# Minibinder edits against a Bifidobacterium XRE family regulator

The target is an XRE family transcriptional regulator from Bifidobacterium, possibly a single domain of it.

Target sequence: MGDQNQYDYRELAYDLHKAAGDLLEDLVALRKSRCMTQRQLAAGMNVSQSYVSQIENGETNLVSLLTDYALEVGARITYVVEPAEQRPKGSRDAFRQEGIADGNGR

Starting binder sequence: SPLTDREKRLLKVHTNQLKLNFRKFKEAKAKGDEKQIAIARRQLTYILIYLEYKKPAQENPDIKALMDEVKEALQ

Backbone model:
Amino acid sequence: MGDQNQYDYRELAYDLHKAAGDLLEDLVALRKSRCMTQRQLAAGMNVSQSYVSQIENGETNLVSLLTDYALEVGARITYVVEPAEQRPKGSRDAFRQEGIADGNGR
Amino acid sequence: SPLTDREKRLLKVHTNQLKLNFRKFKEAKAKGDEKQIAIARRQLTYILIYLEYKKPAQENPDIKALMDEVKEALQ
């Protein structure tokens, strides 16, 4: 009977910290695959290039609060990073439909 | 065997996270800020849990020394 939460706190902490690092590295890999420099990314974010470098080198506390939250609620997180151009086919896109004026309903 | 580029970057990222939070821990202790001490202690604890399972961290003298220094400070 699984009436008690059966997870190893140390294993969960390991998994959450690993997931946060993997998220960062997957984002960095995507930036590189687009041949985008840190300077170009920084310009788009309206921040300094050195700040982008600090992010990518793990010199900021980017996800530590969410990781801590997840650890306390007993949640394991896995991040999936996909290029934004990739969308599920065949599903209705509610975001796109909000701006479409179909005045006849026809 | 040599580390992949991804493994090298992940090791650097987690080591830098350890350094950042250790600096915050020491600053919080110097100020007597018990809330910030507790926050930094939690972060240090599970960064150490992650690194303890990474042989490249254990085999790098500088990283190992940092991990040991942090463990001593947390006692």
């Amino acid at each position: 009977m699984g009436d008690q939460n059966q997870y190893d706190y140390r294993e969960l902490a390991y998994d959450l910290h690993k997931a946060a690092g993997d998220l960062l590295e997957d984002l960095v890999a995507l930036r590189k695959s687009r041949c985008m420099t840190q300077r170009q990314l920084a310009a788009g974010m309206n921040v300094s290039q050195s700040y982008v470098s600090q992010i990518e080198n793990g010199e900021t506390n980017l996800v530590s609060l969410l990781t801590d939250y997840a650890l306390e609620v007993g949640a394991r997180i896995t991040y999936v990073v996909e290029p934004a151009e990739q969308r599920p086919k065949g599903s209705r896109d509610a975001f796109r439909q909000e701006g479409i004026a179909d005045g006849n309903g026809r | 065997s040599p580390l992949t580029d991804r493994e090298k970057r992940l090791l650097k990222v987690h080591t830098n996270q350890l350094k950042l939070n250790f600096r915050k821990f020491k600053e919080a202790k110097a100020k007597g800020d018990e809330k910030q001490i507790a926050i930094a202690r939690r972060q240090l604890t599970y960064i150490l849990i992650y690194l303890e399972y990474k042989k490249p961290a254990q085999e790098n003298p500088d990283i190992k020394a940092l991990m040991d220094e942090v463990k001593e400070a947390l006692q």

All structures and outcomes here reflect how a prediction model sees the interface, and none is a laboratory measurement.

1. The first variant has asparagine in place of Tyr46, which lies on the binder's second helix against the target's Ala13 and Leu71. In predicted binding it ties with the starting design, which remains the working design. Asn46 keeps the Leu71 contact, meets the target's His17 and hydrogen bonds to its Tyr9. The polar contact may make up for the lost ring surface.

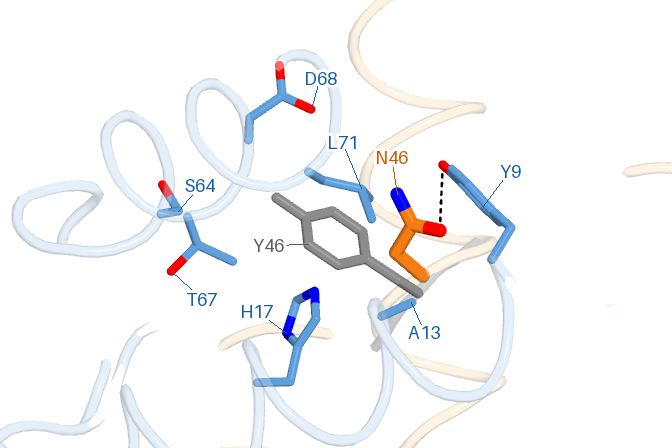
Asparagine in place of Tyr46 near the target's Tyr9, Ala13, His17 and Leu71, with the old side chain gray, the new one orange and target residues blue. These views use one predicted model apiece and draw its polar contacts as dashes; the text goes by what most predictions agree on, which may be fewer bonds.

2. Further along that helix, arginine goes in place of Tyr53, which rests on the target's Tyr14. Predicted binding increases, and Arg53 enters the working design. The arginine still lies against Tyr14 and adds a salt bridge to the target's Glu11, probably gaining a charge pair at little cost in packing. Across the interface, the binder's Gln17 also picks up a hydrogen bond to the backbone of target Leu62.

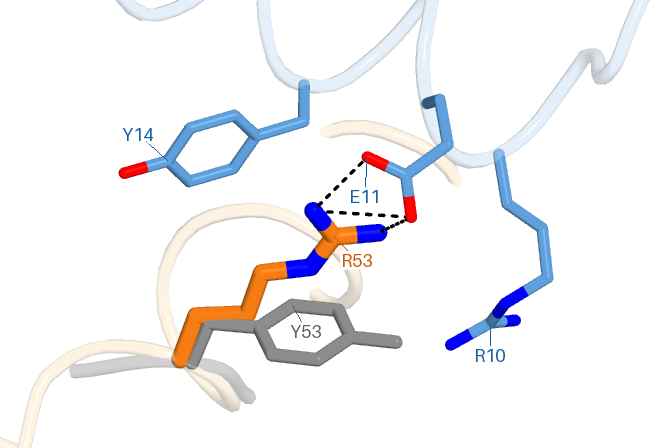
Arginine in place of Tyr53, with the target's Arg10, Glu11 and Tyr14.

3. This variant puts phenylalanine in place of Leu20, a first-helix residue touching Thr60 in a target loop, and histidine in place of Arg42, which forms salt bridges from the second helix to the target's Asp68 and Glu72. Computed affinity turns out lower, and neither edit is kept. Phe20 spreads across the loop from Glu59 to Asn61, but His42 only grazes Glu72. The missing salt bridges are a plausible cause, though the two edits cannot be separated.

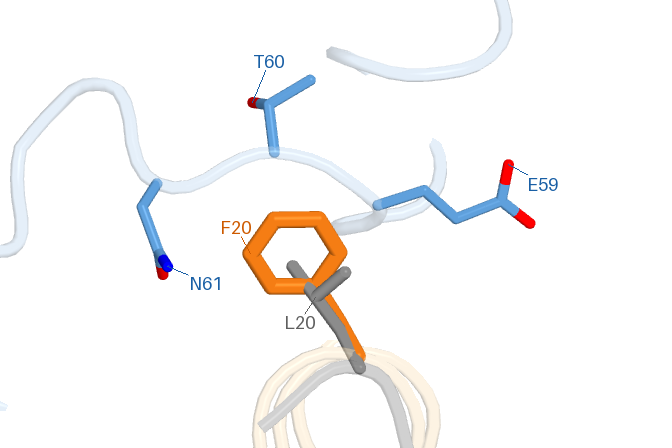
Phenylalanine in place of Leu20, with the target's Glu59, Thr60 and Asn61.

4. Isoleucine in place of Leu20, beside the target's Thr60, comes with aspartate in place of Tyr50, whose ring reaches from the second helix to the target's Tyr14, His17 and Lys18. The working design has a large predicted advantage and stays. The variant cannot be placed on the target with confidence, so there are no new contacts to read. I suspect the exchange of a broad ring for a short, charged group that is costly to bury, but isoleucine may contribute.

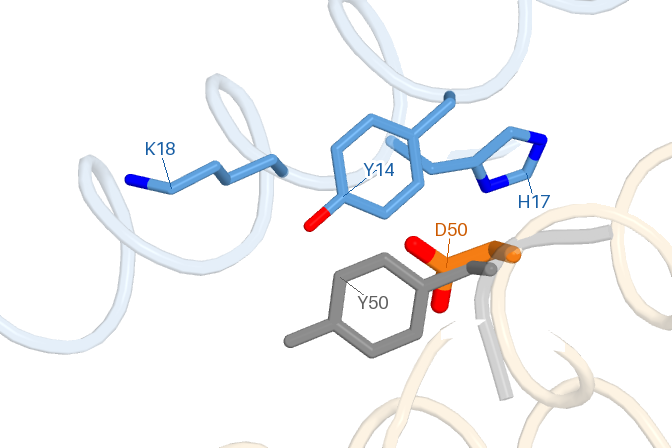
Aspartate in place of Tyr50, with the target's Tyr14, His17 and Lys18.

5. Here methionine goes in place of both Gln17 and Arg42. From the first helix, Gln17 hydrogen bonds to the target backbone at Gly58, Thr60 and Leu62, while Arg42 pairs with the target's Asp68 and Glu72. Modelled binding decreases, and both edits are dropped. Met17 merely leans on Gly58, and Met42 hardly reaches Glu72. Methionine has the length for these sites but neither an amide nor a charge, and either loss could explain the result.

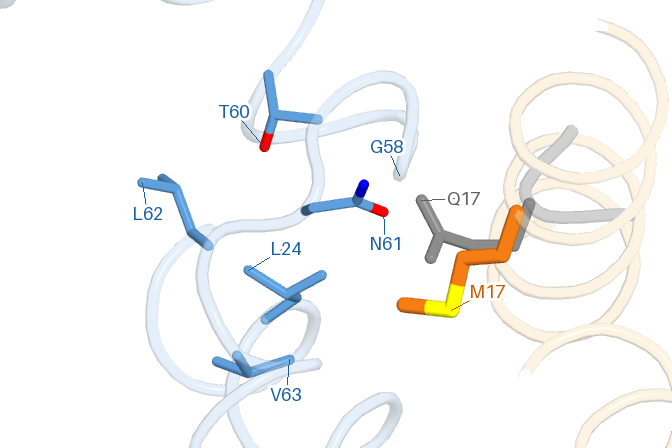
Methionine in place of Gln17, with the target's Gly58, Thr60, Asn61 and Leu62.

6. Near the start of the first helix, serine goes in place of Arg6, which forms salt bridges with the target's Asp22 and Asp26. Affinity is predicted to be lower, so the arginine stays. Ser6 finds a hydrogen bond to the target's Glu25 but engages neither aspartate. A short, neutral side chain seems a poor substitute for a long cation over this acidic patch.

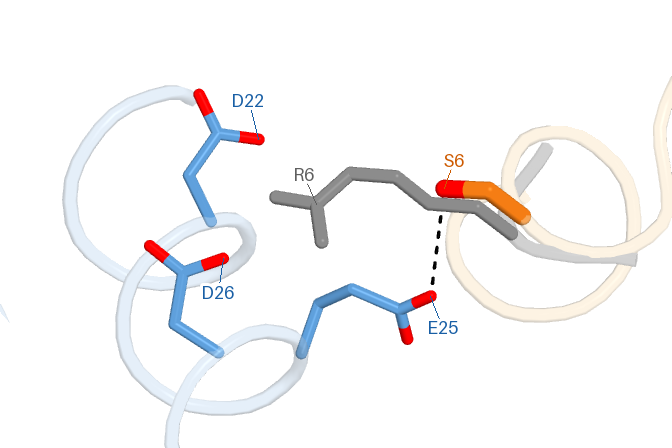
Serine in place of Arg6, with the target's Asp22, Glu25 and Asp26.

7. The edits are alanine in place of Leu10, which covers the target's Gly21 and Glu25 from the first helix, and tyrosine in place of Ile47, a second-helix residue just brushing the target's His17. The predicted advantage goes to the working design, which is retained. Tyr47 makes fuller contact with His17, but Ala10 has no lasting contact with the target. Glycine leaves a hollow on a helix face, and alanine may be too small to fill it, although the tyrosine could also be unfavorable.

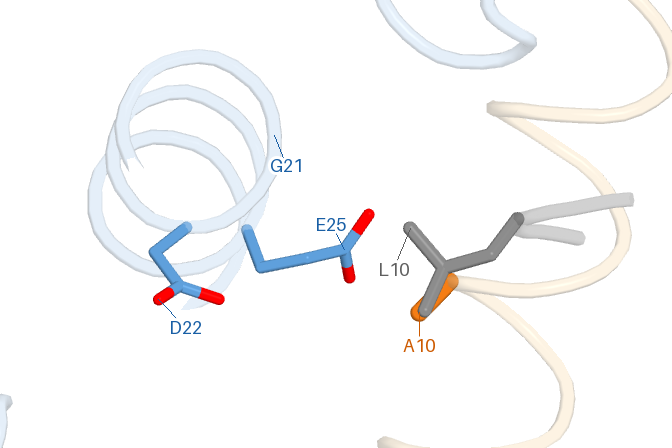
Alanine in place of Leu10, with the target's Gly21, Asp22 and Glu25.

8. Leucine goes in place of Lys24, which hydrogen bonds from the first helix to the target's Asn61, and phenylalanine in place of Tyr46, now touching the target's Ala13, His17 and Leu71. The prediction shows no real change in binding, and the edits are set aside. The new leucine loses hold of the target, while Phe46 keeps the tyrosine's partners and adds the target's Tyr9. Unless the effects cancel, neither the lysine's hydrogen bond nor the tyrosine's hydroxyl appears to matter much.

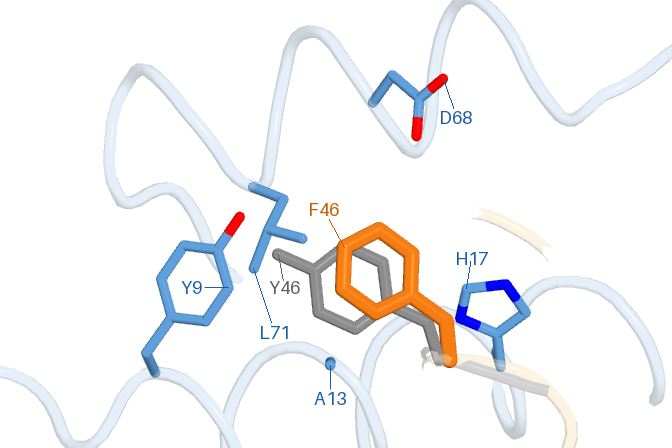
Phenylalanine in place of Tyr46, with the target's Tyr9, Ala13, His17 and Leu71.

9. This variant has isoleucine in place of Arg6, the partner of the target's Asp22 and Asp26. Computed affinity comes out lower, and the working design keeps Arg6. Ile6 sits against the target's Glu25 without making salt bridges, and the binder's Arg9 no longer lies along that glutamate. With both a polar and a hydrophobic replacement falling short, arginine's charge and reach are the likely requirements.

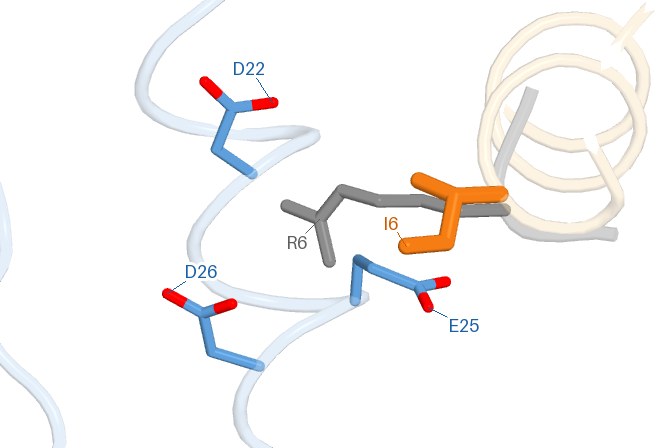
Isoleucine in place of Arg6, with the target's Asp22, Glu25 and Asp26.

10. On the first helix, leucine goes in place of Lys12, which lies against the target's Asn57. Variant and working design are about level in predicted binding, so the lysine remains. Leu12 only skims Asn57, and the binder's neighboring Val13 now touches it. The lysine had no salt bridge to the target to lose, which may explain the tolerance.

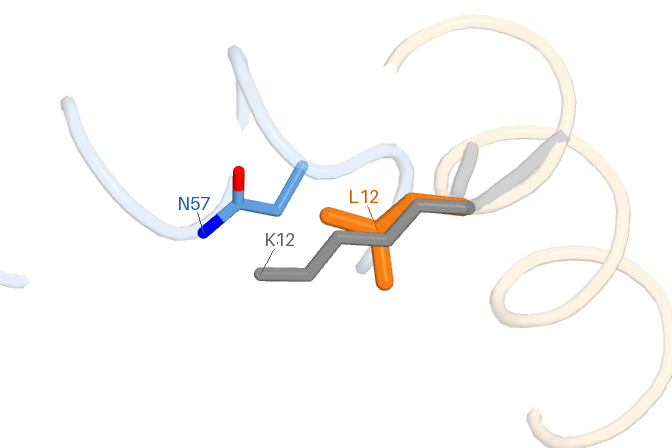
Leucine in place of Lys12, with the target's Asn57.

11. Threonine in place of Arg9 accompanies glutamine in place of Val13, both on the first helix. Arg9 forms a salt bridge with the target's Glu25 and a hydrogen bond to its Glu56 backbone, though it sits near the like charge of target Lys32. Val13 touches the target's Leu24 and Gly58. Modelled binding decreases sharply, and the pair is discarded. Thr9 still touches Glu25 but has no salt bridge, while Gln13 stays on Leu24 and bonds to the Glu56 backbone. Lost charge pairing, an amide against a hydrophobic spot, or both could be responsible.

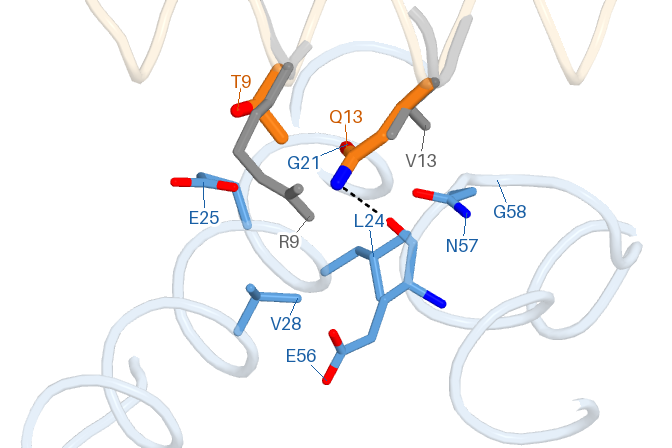
Glutamine in place of Val13 and threonine in place of Arg9, with the target's Leu24, Glu25, Glu56 and Gly58.

12. Phenylalanine goes in place of Tyr50, which contacts the target's Tyr14, His17 and Lys18, and tryptophan in place of Lys54, a binder loop residue that lies against Tyr14 and hydrogen bonds to it. Expected affinity turns out lower, so the working design stands. Phe50 keeps the same partners, whereas Trp54 makes no consistent contact with the target. That suggests the cost is at position 54, but a role for the Tyr50 hydroxyl is not excluded.

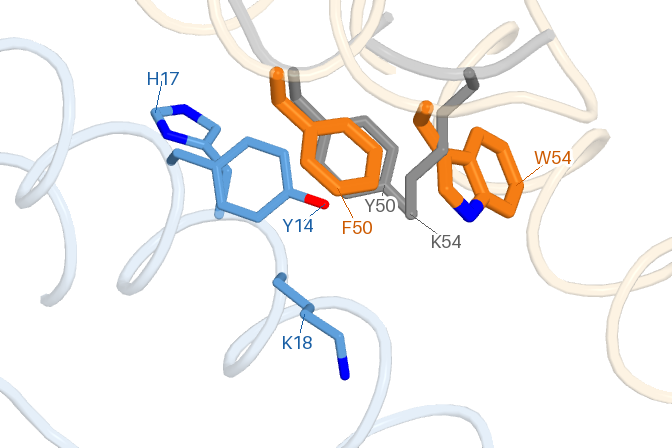
Phenylalanine in place of Tyr50 and tryptophan in place of Lys54, with the target's Tyr14, His17 and Lys18.

13. The edit is glutamine in place of Asn16, a first-helix residue that hydrogen bonds to the target's Asn57 backbone and touches its Gly58 and Glu59. The predicted comparison is a tie, and Asn16 stays. The longer Gln16 lies along the same stretch without the hydrogen bond. Either that bond is worth little, or contact with Asn57 compensates for it.

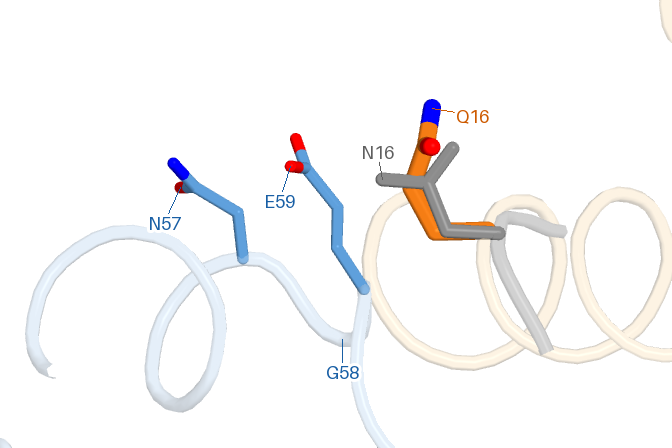
Glutamine in place of Asn16, with the target's Asn57, Gly58 and Glu59.

14. This variant combines tyrosine in place of Val13, which touches the target's Leu24 and Gly58, with asparagine in place of Tyr46, which touches its Ala13, His17 and Leu71. Computed binding increases, and both edits join the working design. Tyr13 keeps the valine's partners and extends over the target's Gly21, while Asn46 again hydrogen bonds to target Tyr9. Because Asn46 alone was neutral in the starting design, the likelier source of the gain is the ring filling space beside the glycines, although Tyr13 is not tested by itself.

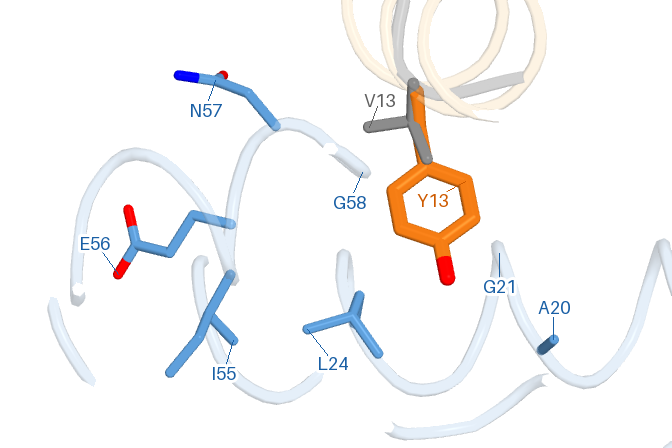
Tyrosine in place of Val13, with the target's Gly21, Leu24, Asn57 and Gly58.

15. Methionine goes in place of His14, a first-helix residue lightly touching the target's His17 and Gly21, and histidine in place of Ile49, which sits against the target's Arg10 and Tyr14 from the second helix. Predicted affinity is much lower, and neither edit is carried forward. Met14 settles against His17, and His49 hydrogen bonds to Arg10 but leaves Tyr14. The binder's Asn46 also loses the target's Tyr9. Disturbed packing along the second helix could account for the drop, though either edit might be the cause.

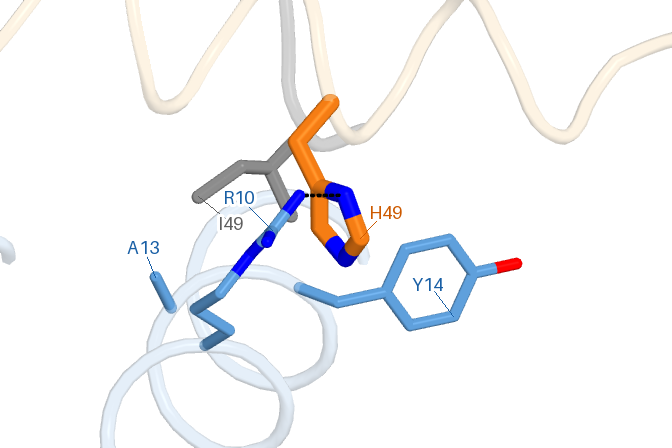
Histidine in place of Ile49, with the target's Arg10, Ala13 and Tyr14.

16. Toward the end of the first helix, histidine goes in place of Asn21, which has no regular target partner, and glutamate in place of Lys24, by now only brushing the target's Asn61. The predicted advantage goes to the variant, which becomes the working design. Glu24 hydrogen bonds to Asn61, and His21 lightly touches the target's Asn61 and Ser64. Elsewhere, the binder's His14 gains a hydrogen bond to the target's His17 backbone. These small changes do not fully explain the gain, since losing an Asn61 bond showed no cost in variant 8.

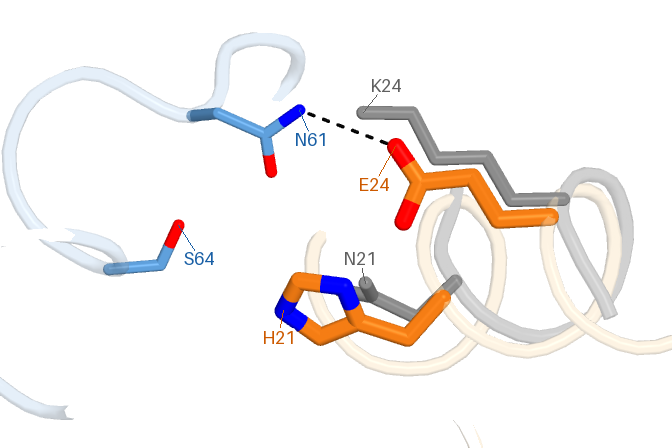
Glutamate in place of Lys24 and histidine in place of Asn21, with the target's Asn61 and Ser64.

17. Histidine in place of Tyr13, which spans the target's Gly21, Leu24, Asn57 and Gly58, comes with glutamine in place of Ile47, which rests on the target's His17. Modelled binding is essentially unchanged, and the working design is kept. His13 retains the tyrosine's partners apart from Asn57, and Gln47 still meets His17. A smaller ring seems able to do much the same job at position 13, and position 47 may not need a hydrophobic residue.

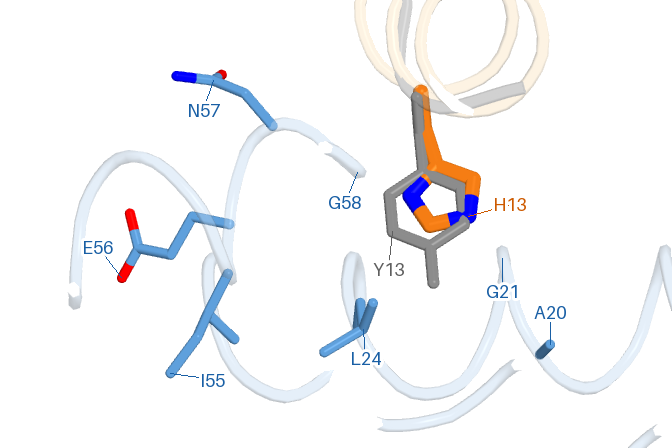
Histidine in place of Tyr13, with the target's Gly21, Leu24, Asn57 and Gly58.

The best design overall is variant 16, carrying Tyr13, His21, Glu24, Asn46 and Arg53. Its interface is modelled with confidence, and it is predicted to bind far better than the starting design.

Final binder sequence: SPLTDREKRLLKYHTNQLKLHFREFKEAKAKGDEKQIAIARRQLTNILIYLERKKPAQENPDIKALMDEVKEALQ

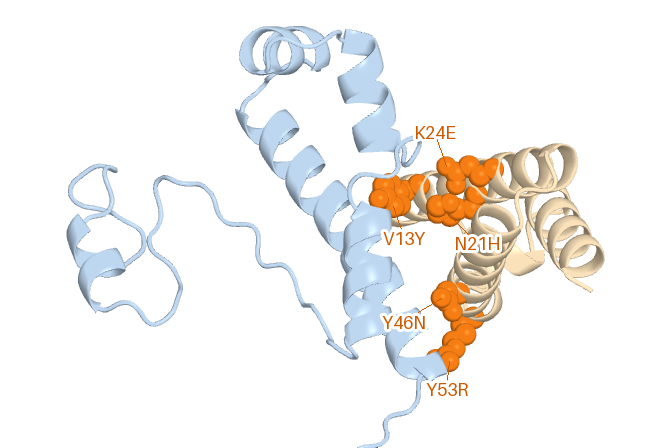
The final complex, with the target pale blue, the binder pale orange and the side chains that differ from the start as orange spheres.

The predictions favor long, positively charged side chains facing the target's acidic groups. The clearest evidence, from single edits, is for the binder's Arg6 against target Asp22 and Asp26, and its Arg53 against target Glu11. Paired edits also argue for keeping Arg9 opposite the target's Glu25 and Arg42 opposite its Glu72.

Between these charges, the predictions favor rings and hydrophobic side chains, though this rests on paired edits. On the binder's first helix, that means Leu10 over the target's Gly21 and a tyrosine or histidine at position 13 over its Gly21, Leu24 and Gly58. On the second, it means Ile49 and Tyr50 around the target's Tyr14. The target loop from Gly58 to Asn61 appears to suit polar partners, with the binder's Gln17 bonding to its backbone and Glu24, introduced alongside His21, reaching Asn61. Binder positions 12, 16 and 46 tolerate the replacements tried.

The changes to avoid, by these predictions, are neutralizing the salt-bridging arginines, removing the Gln17 amide, shrinking Leu10, and putting polar or charged groups in place of Ile49 or Tyr50. A new hydrogen bond is not enough by itself, as Ser6, Gln13 and His49 each make one in variants predicted to bind more weakly.